Interviewer: How does a nanobody hold a helical surface where glutamates crowd around exposed aromatic rings? That is the problem posed by the antitoxin VbhA domain-containing protein from Corynebacterium auriscanis.

The target sequence is: MLTDREVYRWLDGRIPASVDRTSALNDLDADEDEEAVMSLVAEAFEEGELSLEIVETLKREYPESGYPLESIEWYERQIIENSFEK

The starting nanobody is: QVQLVETGGGLVQAGGSLRLSCAASGRTSDGYNIAWFRQAPGTEREFVALIRTNGDTEYADSVKGRFVISRDNDKNMAYLQMNSLKSEDTAIYYCGARFRFLRRGIDNAKRYQYWGQGTQVTVSS

Predicted starting complex, target first:
Amino acid sequence: MLTDREVYRWLDGRIPASVDRTSALNDLDADEDEEAVMSLVAEAFEEGELSLEIVETLKREYPESGYPLESIEWYERQIIENSFEK
Amino acid sequence: QVQLVETGGGLVQAGGSLRLSCAASGRTSDGYNIAWFRQAPGTEREFVALIRTNGDTEYADSVKGRFVISRDNDKNMAYLQMNSLKSEDTAIYYCGARFRFLRRGIDNAKRYQYWGQGTQVTVSS
Repeated sequence: MLTDREVYRWLDGRIPASVDRTSALNDLDADEDEEAVMSLVAEAFEEGELSLEIVETLKREYPESGYPLESIEWYERQIIENSFEK
Repeated sequence: QVQLVETGGGLVQAGGSLRLSCAASGRTSDGYNIAWFRQAPGTEREFVALIRTNGDTEYADSVKGRFVISRDNDKNMAYLQMNSLKSEDTAIYYCGARFRFLRRGIDNAKRYQYWGQGTQVTVSS
């Protein structure tokens, strides 16, 4: 079980530097580590850089029903649906 | 698990005003931004206004200066005050909820996770 800060570092190492970290870094500076993770996940999704491999890890680290799992599952559905259109 | 219900629609004369309400059940106050869209027959849903959890707002150019979006986070309510109504404002108005960390595509209905059933607004000439 990773801490939120450990999840952030893991995620940061798996997405391109081109994904905007501004909001996530502000969250880290405020010790809002879960917020930082969720900010970076959203930016990666918006840039098309959120993979199903990353989604699987996020579901394991945030398994509780409701938020944030609900958002992670929504991202998963969007990624799958978009893959069928290509 | 968010349910949205719109109220306040109706028939109004051009130049008149209406206030729409969007009641949310479930957690929207800290996780979701709220928007209004509208849809006239034969068209796609069109963005009208958005209010973020922190109170920041965005408006479509067609409604700027006439419509005011607001929210009451304690009551899980959002409101759309519509003034100086025109016949082209006639539509079904929907409130929608989108995850607050999504920054792009506020005018893209596909980026919203929850929708209400809609309320009809008809503006007579």

Designer: It has to accommodate both negative charge and greasy surface, and it begins with a CDR3 loop rich in arginines and hydrophobic residues. Every structure and outcome here is a computed prediction, untested by experiment. Numbering runs sequentially along each chain, without an antibody scheme. Mutations are always in the nanobody, and each mutant is compared with the parent sequence, the best design so far.

Interviewer: Take alanine in place of Gln113, in CDR3, which rests against the target's Trp74.

Designer: The predicted effect is positive, and Ala113 joins the parent sequence. It still meets Trp74, so a methyl group may suffice there, without a polar amide to accommodate.

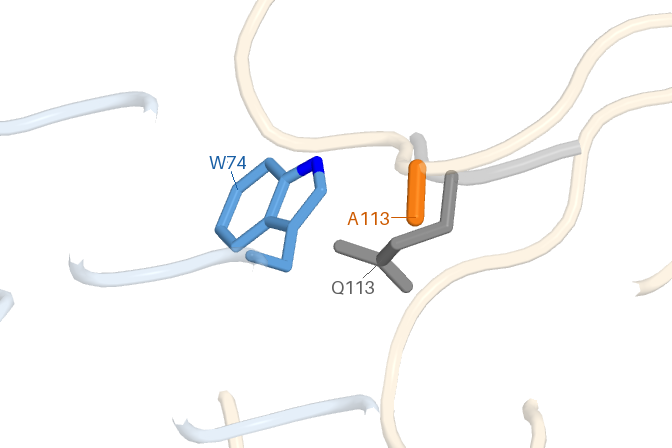
Alanine in place of Gln113 beside target Trp74, with the old side chain gray, the new one orange and target residues blue. In every panel, a dashed line is a polar contact in that particular model; a bond that most other predictions lack is treated as absent in the text.

Interviewer: What about arginine in place of Leu102, methionine in place of Tyr112 and aspartate in place of Ala113?

Designer: Leu102 nestles among the target's Phe45, Glu46, Trp74 and Tyr75, while Tyr112 grazes Trp74 and Ala113 lies against it. This mutant scores far below the parent, with no reliable binding arrangement. Putting charges against an aromatic patch is a plausible cause, though the mutations cannot be separated.

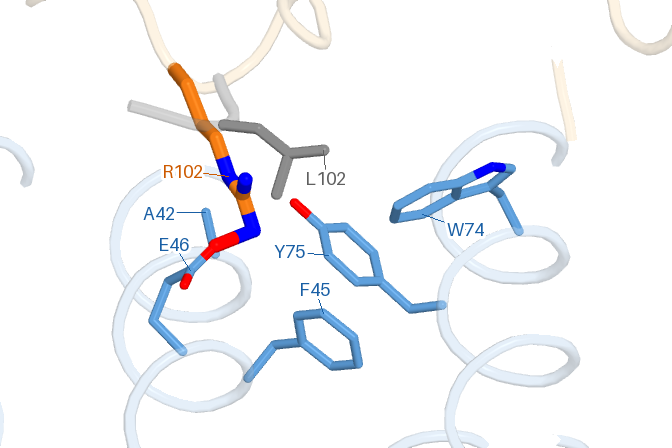
Arginine in place of Leu102, with target Ala42, Phe45, Glu46, Trp74 and Tyr75.

Interviewer: And alanine in place of Tyr32, histidine in place of Phe99 and leucine in place of Ala113?

Designer: Tyr32, in CDR1, hydrogen-bonds to the target's Glu70. Phe99, in CDR3, lies across Tyr67, Glu70, Ser71 and Trp74, the ring that Ala113 also touches. The combination is predicted to diminish binding sharply. Its placement is too uncertain for contacts to explain why.

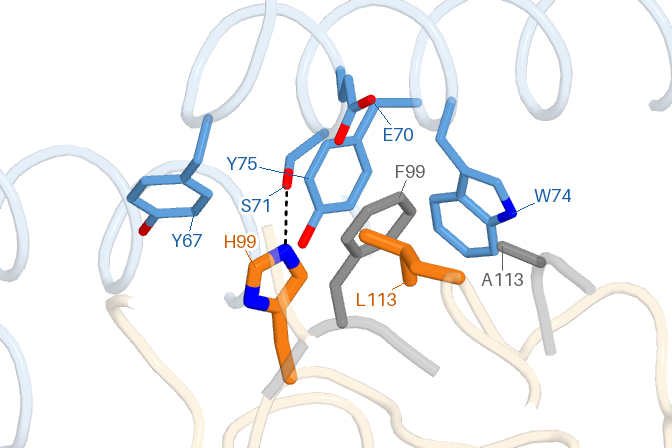
Histidine in place of Phe99 and leucine in place of Ala113, with target Tyr67, Glu70, Ser71, Trp74 and Tyr75.

Interviewer: Suppose there is arginine in place of Tyr32, with tyrosine in place of both Arg100 and Leu102.

Designer: That alters the hydrogen bond to target Glu70, Arg100's salt bridge to Glu35 and the leucine in the aromatic patch. It comes out far behind in the prediction. No dependable complex emerges, so lost charge pairing and crowding of the patch are only possibilities.

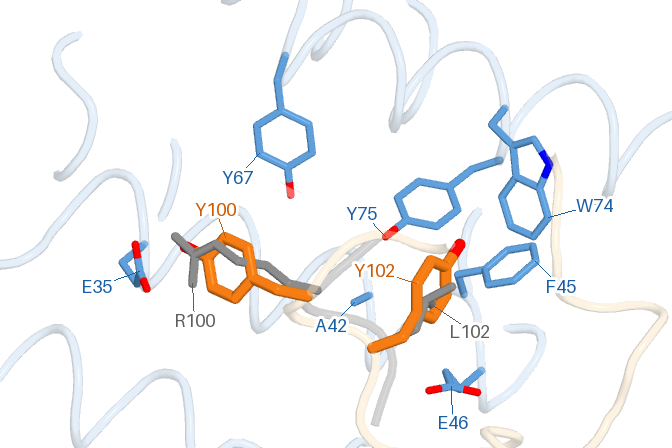
Tyrosines in place of Leu102 and Arg100, overlaid on the parent's pose, with target Glu35, Phe45, Trp74 and Tyr75.

Interviewer: How about alanine in place of Phe99, serine in place of Arg111 and isoleucine in place of Tyr112?

Designer: Phe99 and Tyr112 both reach the target's Trp74, and Arg111 leans on Phe45 while pairing with Glu46. The result is a much poorer predicted binder, without a trustworthy docking position. Shrinking these side chains together may remove too much support from CDR3.

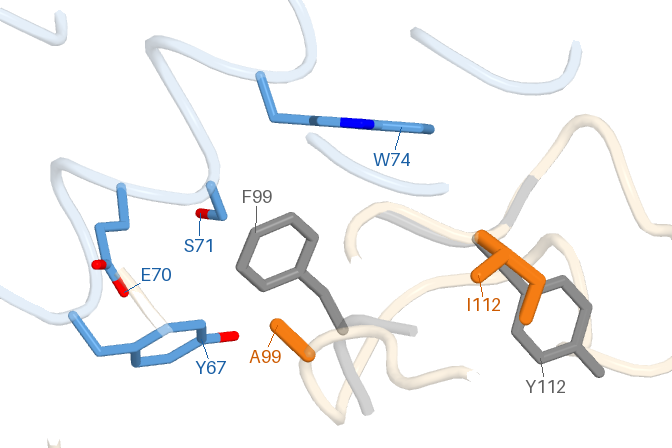
Alanine in place of Phe99 and isoleucine in place of Tyr112, overlaid on the parent's pose, with target Tyr67, Glu70, Ser71 and Trp74.

Interviewer: Consider tyrosine in place of Gly31, histidine in place of Phe101 and leucine in place of Arg111.

Designer: Gly31, in CDR1, hardly reaches the target's Tyr67. Phe101 sits against Glu35, Met38, Ser39 and Tyr67, and Arg111 against Phe45 and Glu46. This mutant scores above the parent and replaces it. Tyr31 now rests on Tyr67, while His101 hydrogen-bonds to Glu35 and Tyr67 and stays against Met38 and Ser39. Leu111 only brushes Phe45 and Trp74, but the nanobody's Arg104 takes over the salt bridge to Glu46. A polar ring may suit the partly polar surroundings of position 101, although the credit belongs to the set.

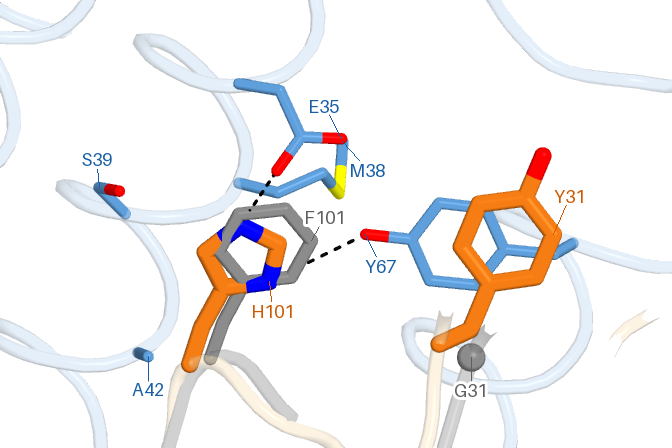
Histidine in place of Phe101 and tyrosine in place of Gly31, with target Glu35, Met38, Ser39 and Tyr67.

Interviewer: What follows from serine in place of Leu102, glycine in place of Arg104 and valine in place of Ala113?

Designer: Leu102 and Ala113 cover the aromatic patch, and Arg104 pairs with the target's Glu43, Glu46 and Glu47. The predicted effect is strongly negative. Val113 still meets Trp74, but Ser102 only skims Ala42 and Tyr75, and Gly104 scarcely reaches Glu46. Losing hydrophobic contact and salt bridges together probably accounts for it.

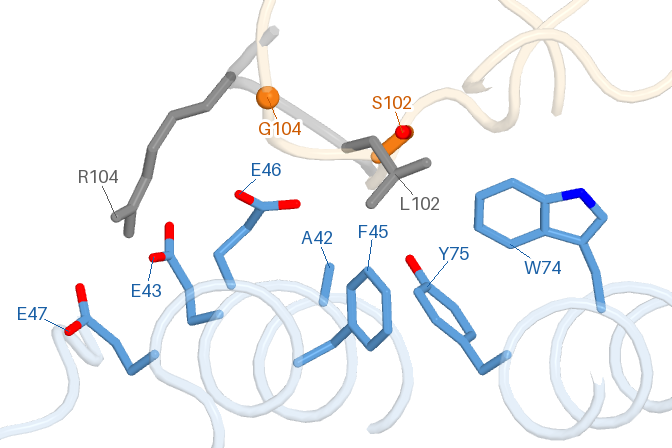
Serine in place of Leu102 and glycine in place of Arg104, with target Glu43, Phe45, Glu46, Glu47, Trp74 and Tyr75.

Interviewer: Now asparagine in place of Tyr32, methionine in place of Phe99 and histidine in place of Arg100?

Designer: The old residues supply the hydrogen bond to target Glu70, the cover from Tyr67 to Trp74 and the salt bridge to Glu35. The mutant comes out well behind in the prediction. Asn32 has no lasting partner, Met99 shifts toward Tyr75, and His100 makes only glancing contact with Glu35. The nanobody's Tyr31 and His101 also lose their hold on Tyr67, suggesting that this whole side loosens.

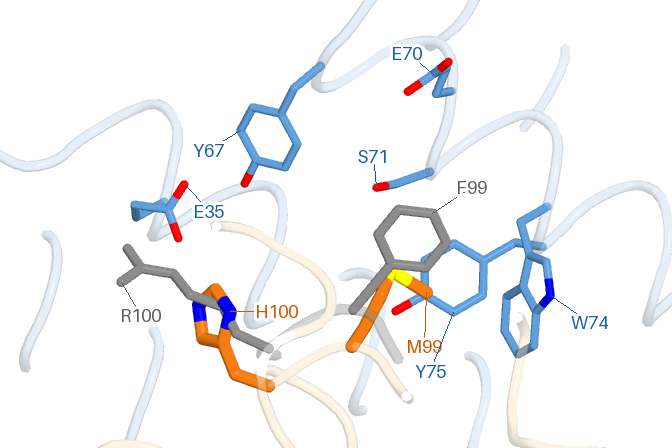
Methionine in place of Phe99 and histidine in place of Arg100, with target Glu35, Tyr67, Glu70, Ser71, Trp74 and Tyr75.

Interviewer: What of tryptophan in place of Tyr31, tyrosine in place of Phe99 and glycine in place of Leu102?

Designer: Tyr31 and Phe99 share the target's Tyr67, and Leu102 occupies the aromatic patch. These mutations are predicted to diminish binding greatly. Trp31 spreads over Gly66, Tyr67 and Glu70, and Tyr99 keeps phenylalanine's partners, but Gly102 leaves the aromatic rings uncovered. That vacancy is a likely cost, alongside lost hydrogen bonds from the nanobody's Tyr32 and Tyr114 to Glu70.

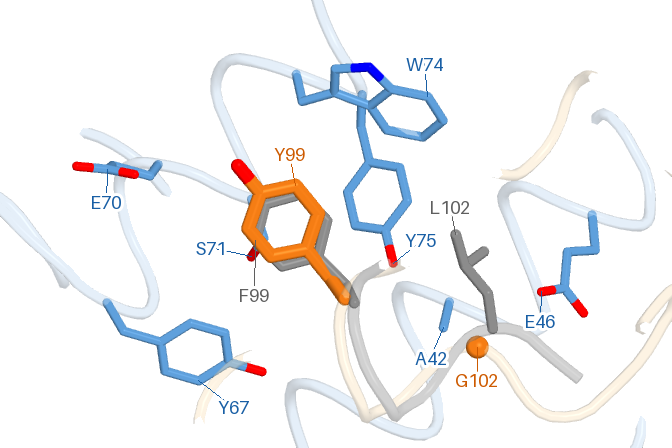
Tyrosine in place of Phe99 and glycine in place of Leu102, with target Ala42, Glu46, Tyr67, Trp74 and Tyr75.

Interviewer: And leucine in place of Tyr31, tyrosine in place of Arg103 and serine in place of Tyr114?

Designer: Tyr31 touches target Tyr67, Arg103 hydrogen-bonds to Ser23 and through its backbone to Glu46, and Tyr114 hydrogen-bonds to Glu70. This one scores below the parent. Leu31 stays on Tyr67, but Tyr103 keeps only the backbone bond and Ser114 has no stable contact. The nanobody's Tyr32 also releases Glu70, so weaker polar attachment may be responsible.

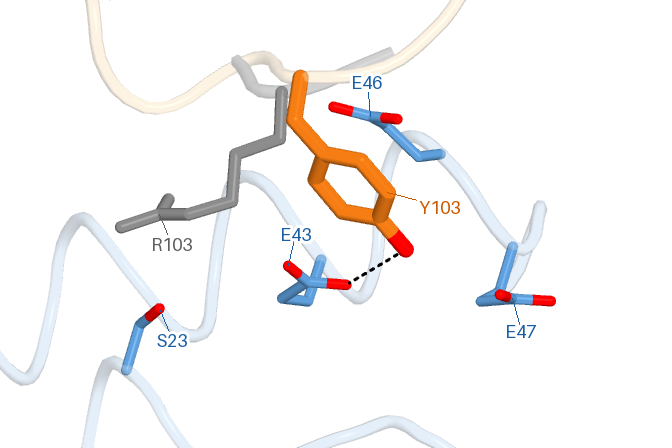
Tyrosine in place of Arg103, with target Ser23, Glu43, Glu46 and Glu47.

Interviewer: Take methionine in place of Ile34, with lysine in place of both Arg100 and Arg103.

Designer: Ile34, in CDR1, has no regular contact with the target. Arg100 pairs with Glu35, and Arg103 bonds to Ser23 and Glu46. The mutant is a better predicted binder and becomes the parent sequence. Both lysines preserve those links, and Lys103 adds a salt bridge to Glu43. The nanobody's Arg104 gives up its bridges to Glu43 and Glu46 but hydrogen-bonds to the Glu46 backbone, while His101 gains a bond to Ser39. Lysine may fit these acids more comfortably, though Met34, still without a target partner, could contribute indirectly.

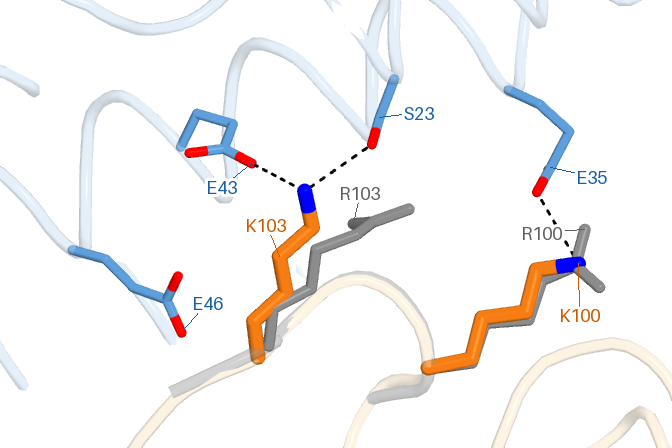
Lysines in place of Arg103 and Arg100, with target Ser23, Glu35, Glu43 and Glu46.

Interviewer: What does proline in place of Tyr32 do alone, given the tyrosine's hydrogen bond to target Glu70?

Designer: Its predicted effect is large and negative. Pro32 makes no sustained contact, the nanobody's Tyr31 leaves Tyr67, and Phe99 slips off Glu70 and Trp74. Proline restricts the backbone, so it may disturb CDR1 and its neighbors as well as removing a bond.

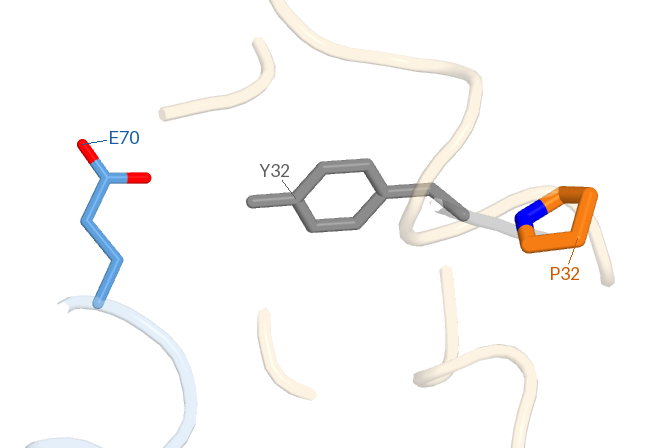
Proline in place of Tyr32, with target Glu70.

Interviewer: And tyrosine in place of Lys103, whose partners are target Ser23, Glu43 and Glu46?

Designer: It comes out behind in the prediction. Only the backbone bond to Glu46 survives, and although the nanobody's Arg104 regains its bridges to Glu43 and Glu46, that apparently does not compensate. This isolated change suggests that a flexible, positive side chain suits the spot better than a neutral ring.

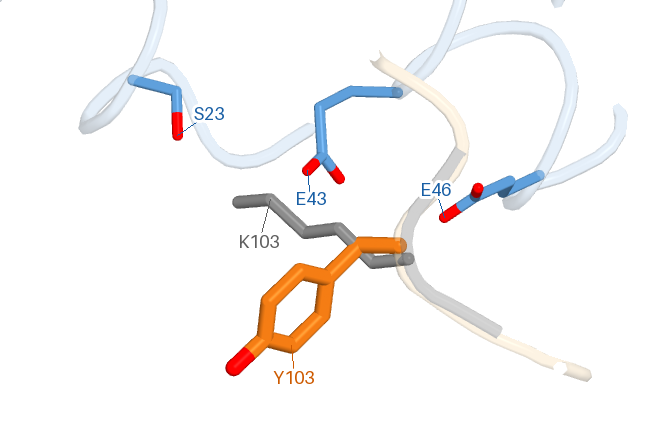
Tyrosine in place of Lys103, with target Ser23, Glu43 and Glu46.

Interviewer: How about proline in place of Phe99, which spans target Tyr67, Glu70, Ser71 and Trp74?

Designer: The prediction is essentially unchanged, and the parent keeps Phe99. Pro99 sits against Trp74 and Tyr75, while the nanobody's Arg104 and Leu111 reach target Phe84, and Leu111 settles on Phe45. Those contacts may offset the losses. Tyr32's hydrogen bond to Glu70 also disappears, so neither that bond nor an aromatic ring at 99 seems indispensable.

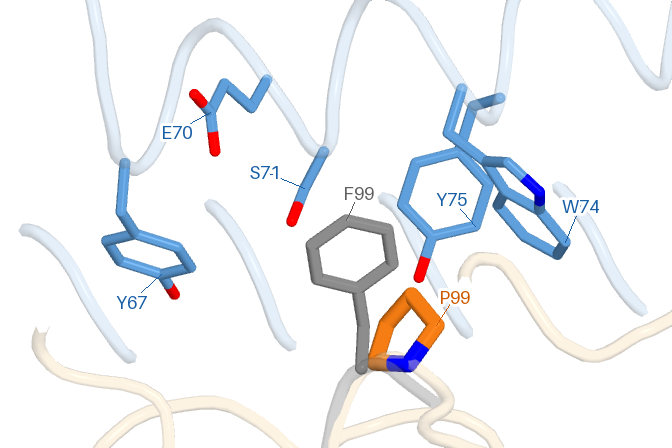
Proline in place of Phe99, with target Tyr67, Glu70, Ser71, Trp74 and Tyr75.

Interviewer: Consider isoleucine in place of Tyr31, serine in place of Asp56 and glutamine in place of Ala113.

Designer: Tyr31 touches the target's Tyr67 and Ala113 its Trp74, while Asp56, in CDR2, has no consistent partner. The mutant is a poorer predicted binder. The replacements keep that pattern, and Phe99 merely loses contact with target Glu70, so contacts explain little. The result does agree with the earlier preference for alanine over glutamine at 113.

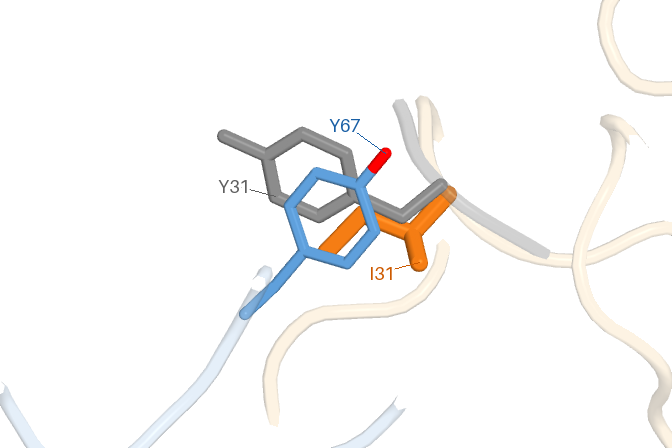
Isoleucine in place of Tyr31, with target Tyr67.

Interviewer: What about tryptophan in place of Leu102, isoleucine in place of Ala113 and asparagine in place of Tyr114?

Designer: Leu102 and Ala113 engage the aromatic patch, and Tyr114 bonds to target Glu70. Together the mutations are predicted to diminish binding. The nanobody shifts: Trp102 touches Trp74 and hydrogen-bonds to Tyr75 but leaves Phe45 and Glu46. Ile113 stays on Trp74, Asn114 loses Glu70, and Lys100 parts from Glu35. The added bulk may push the loop out of register.

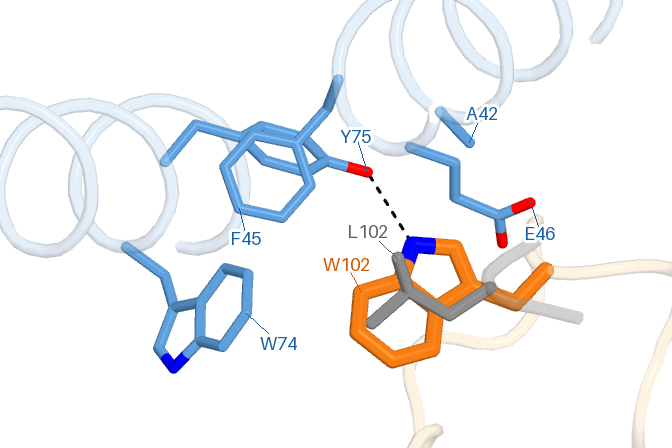
Tryptophan in place of Leu102, with target Ala42, Phe45, Glu46, Trp74 and Tyr75.

Interviewer: And leucine in place of both Tyr31 and Ala113, with histidine in place of Lys103?

Designer: The old residues meet target Tyr67, Trp74 and, for the lysine, Ser23, Glu43 and Glu46. This mutant scores below the parent. The leucines keep their aromatic partners, and His103 retains the bonds to Ser23 and Glu46 but offers Glu43 a hydrogen bond instead of a salt bridge. Histidine is usually neutral, so lost charge may matter, though the leucines could contribute.

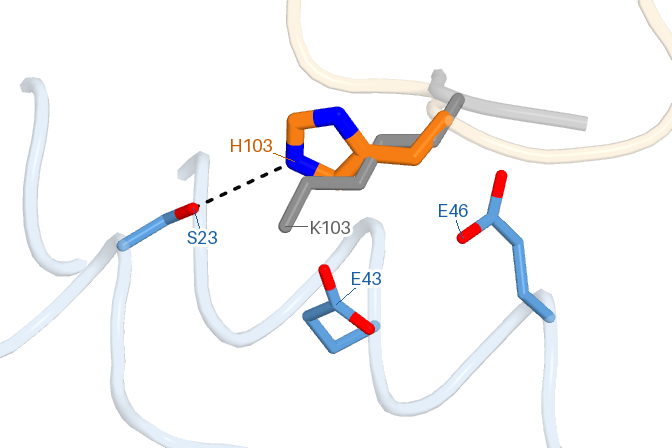
Histidine in place of Lys103, with target Ser23, Glu43 and Glu46.

Interviewer: Which design is best overall?

Designer: The parent sequence carrying Tyr31, Met34, Lys100, His101, Lys103, Leu111 and Ala113. It scores far above the starting nanobody, with a confidently modelled interface.

Its sequence is: QVQLVETGGGLVQAGGSLRLSCAASGRTSDYYNMAWFRQAPGTEREFVALIRTNGDTEYADSVKGRFVISRDNDKNMAYLQMNSLKSEDTAIYYCGARFKHLKRGIDNAKLYAYWGQGTQVTVSS

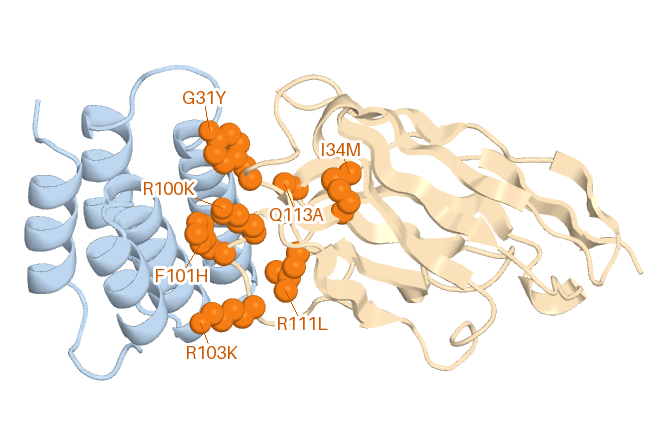
The whole final complex, with the target pale blue, the nanobody pale orange and side chains that differ from the start as orange spheres.

Interviewer: What does this target want from a binder?

Designer: The predictions favor a medium-sized hydrophobic residue, Leu102, among the target's Phe45, Trp74 and Tyr75, with a small Ala113 beside Trp74. Around them they favor positive charges: Lys100 for Glu35, Lys103 for Glu43 and Arg104 for Glu47. His101 supplies a polar ring near Glu35 and Ser39, and the nanobody's Tyr31, Tyr32 and Tyr114 attend to target Tyr67 and Glu70. Position 99 accepts phenylalanine or proline against Trp74.

They disfavor proline at 32 and tyrosine at 103. Shrinking, enlarging or charging position 102, or removing the positive charge at 100 or 104, also looks best avoided, although that evidence comes only from combined mutations.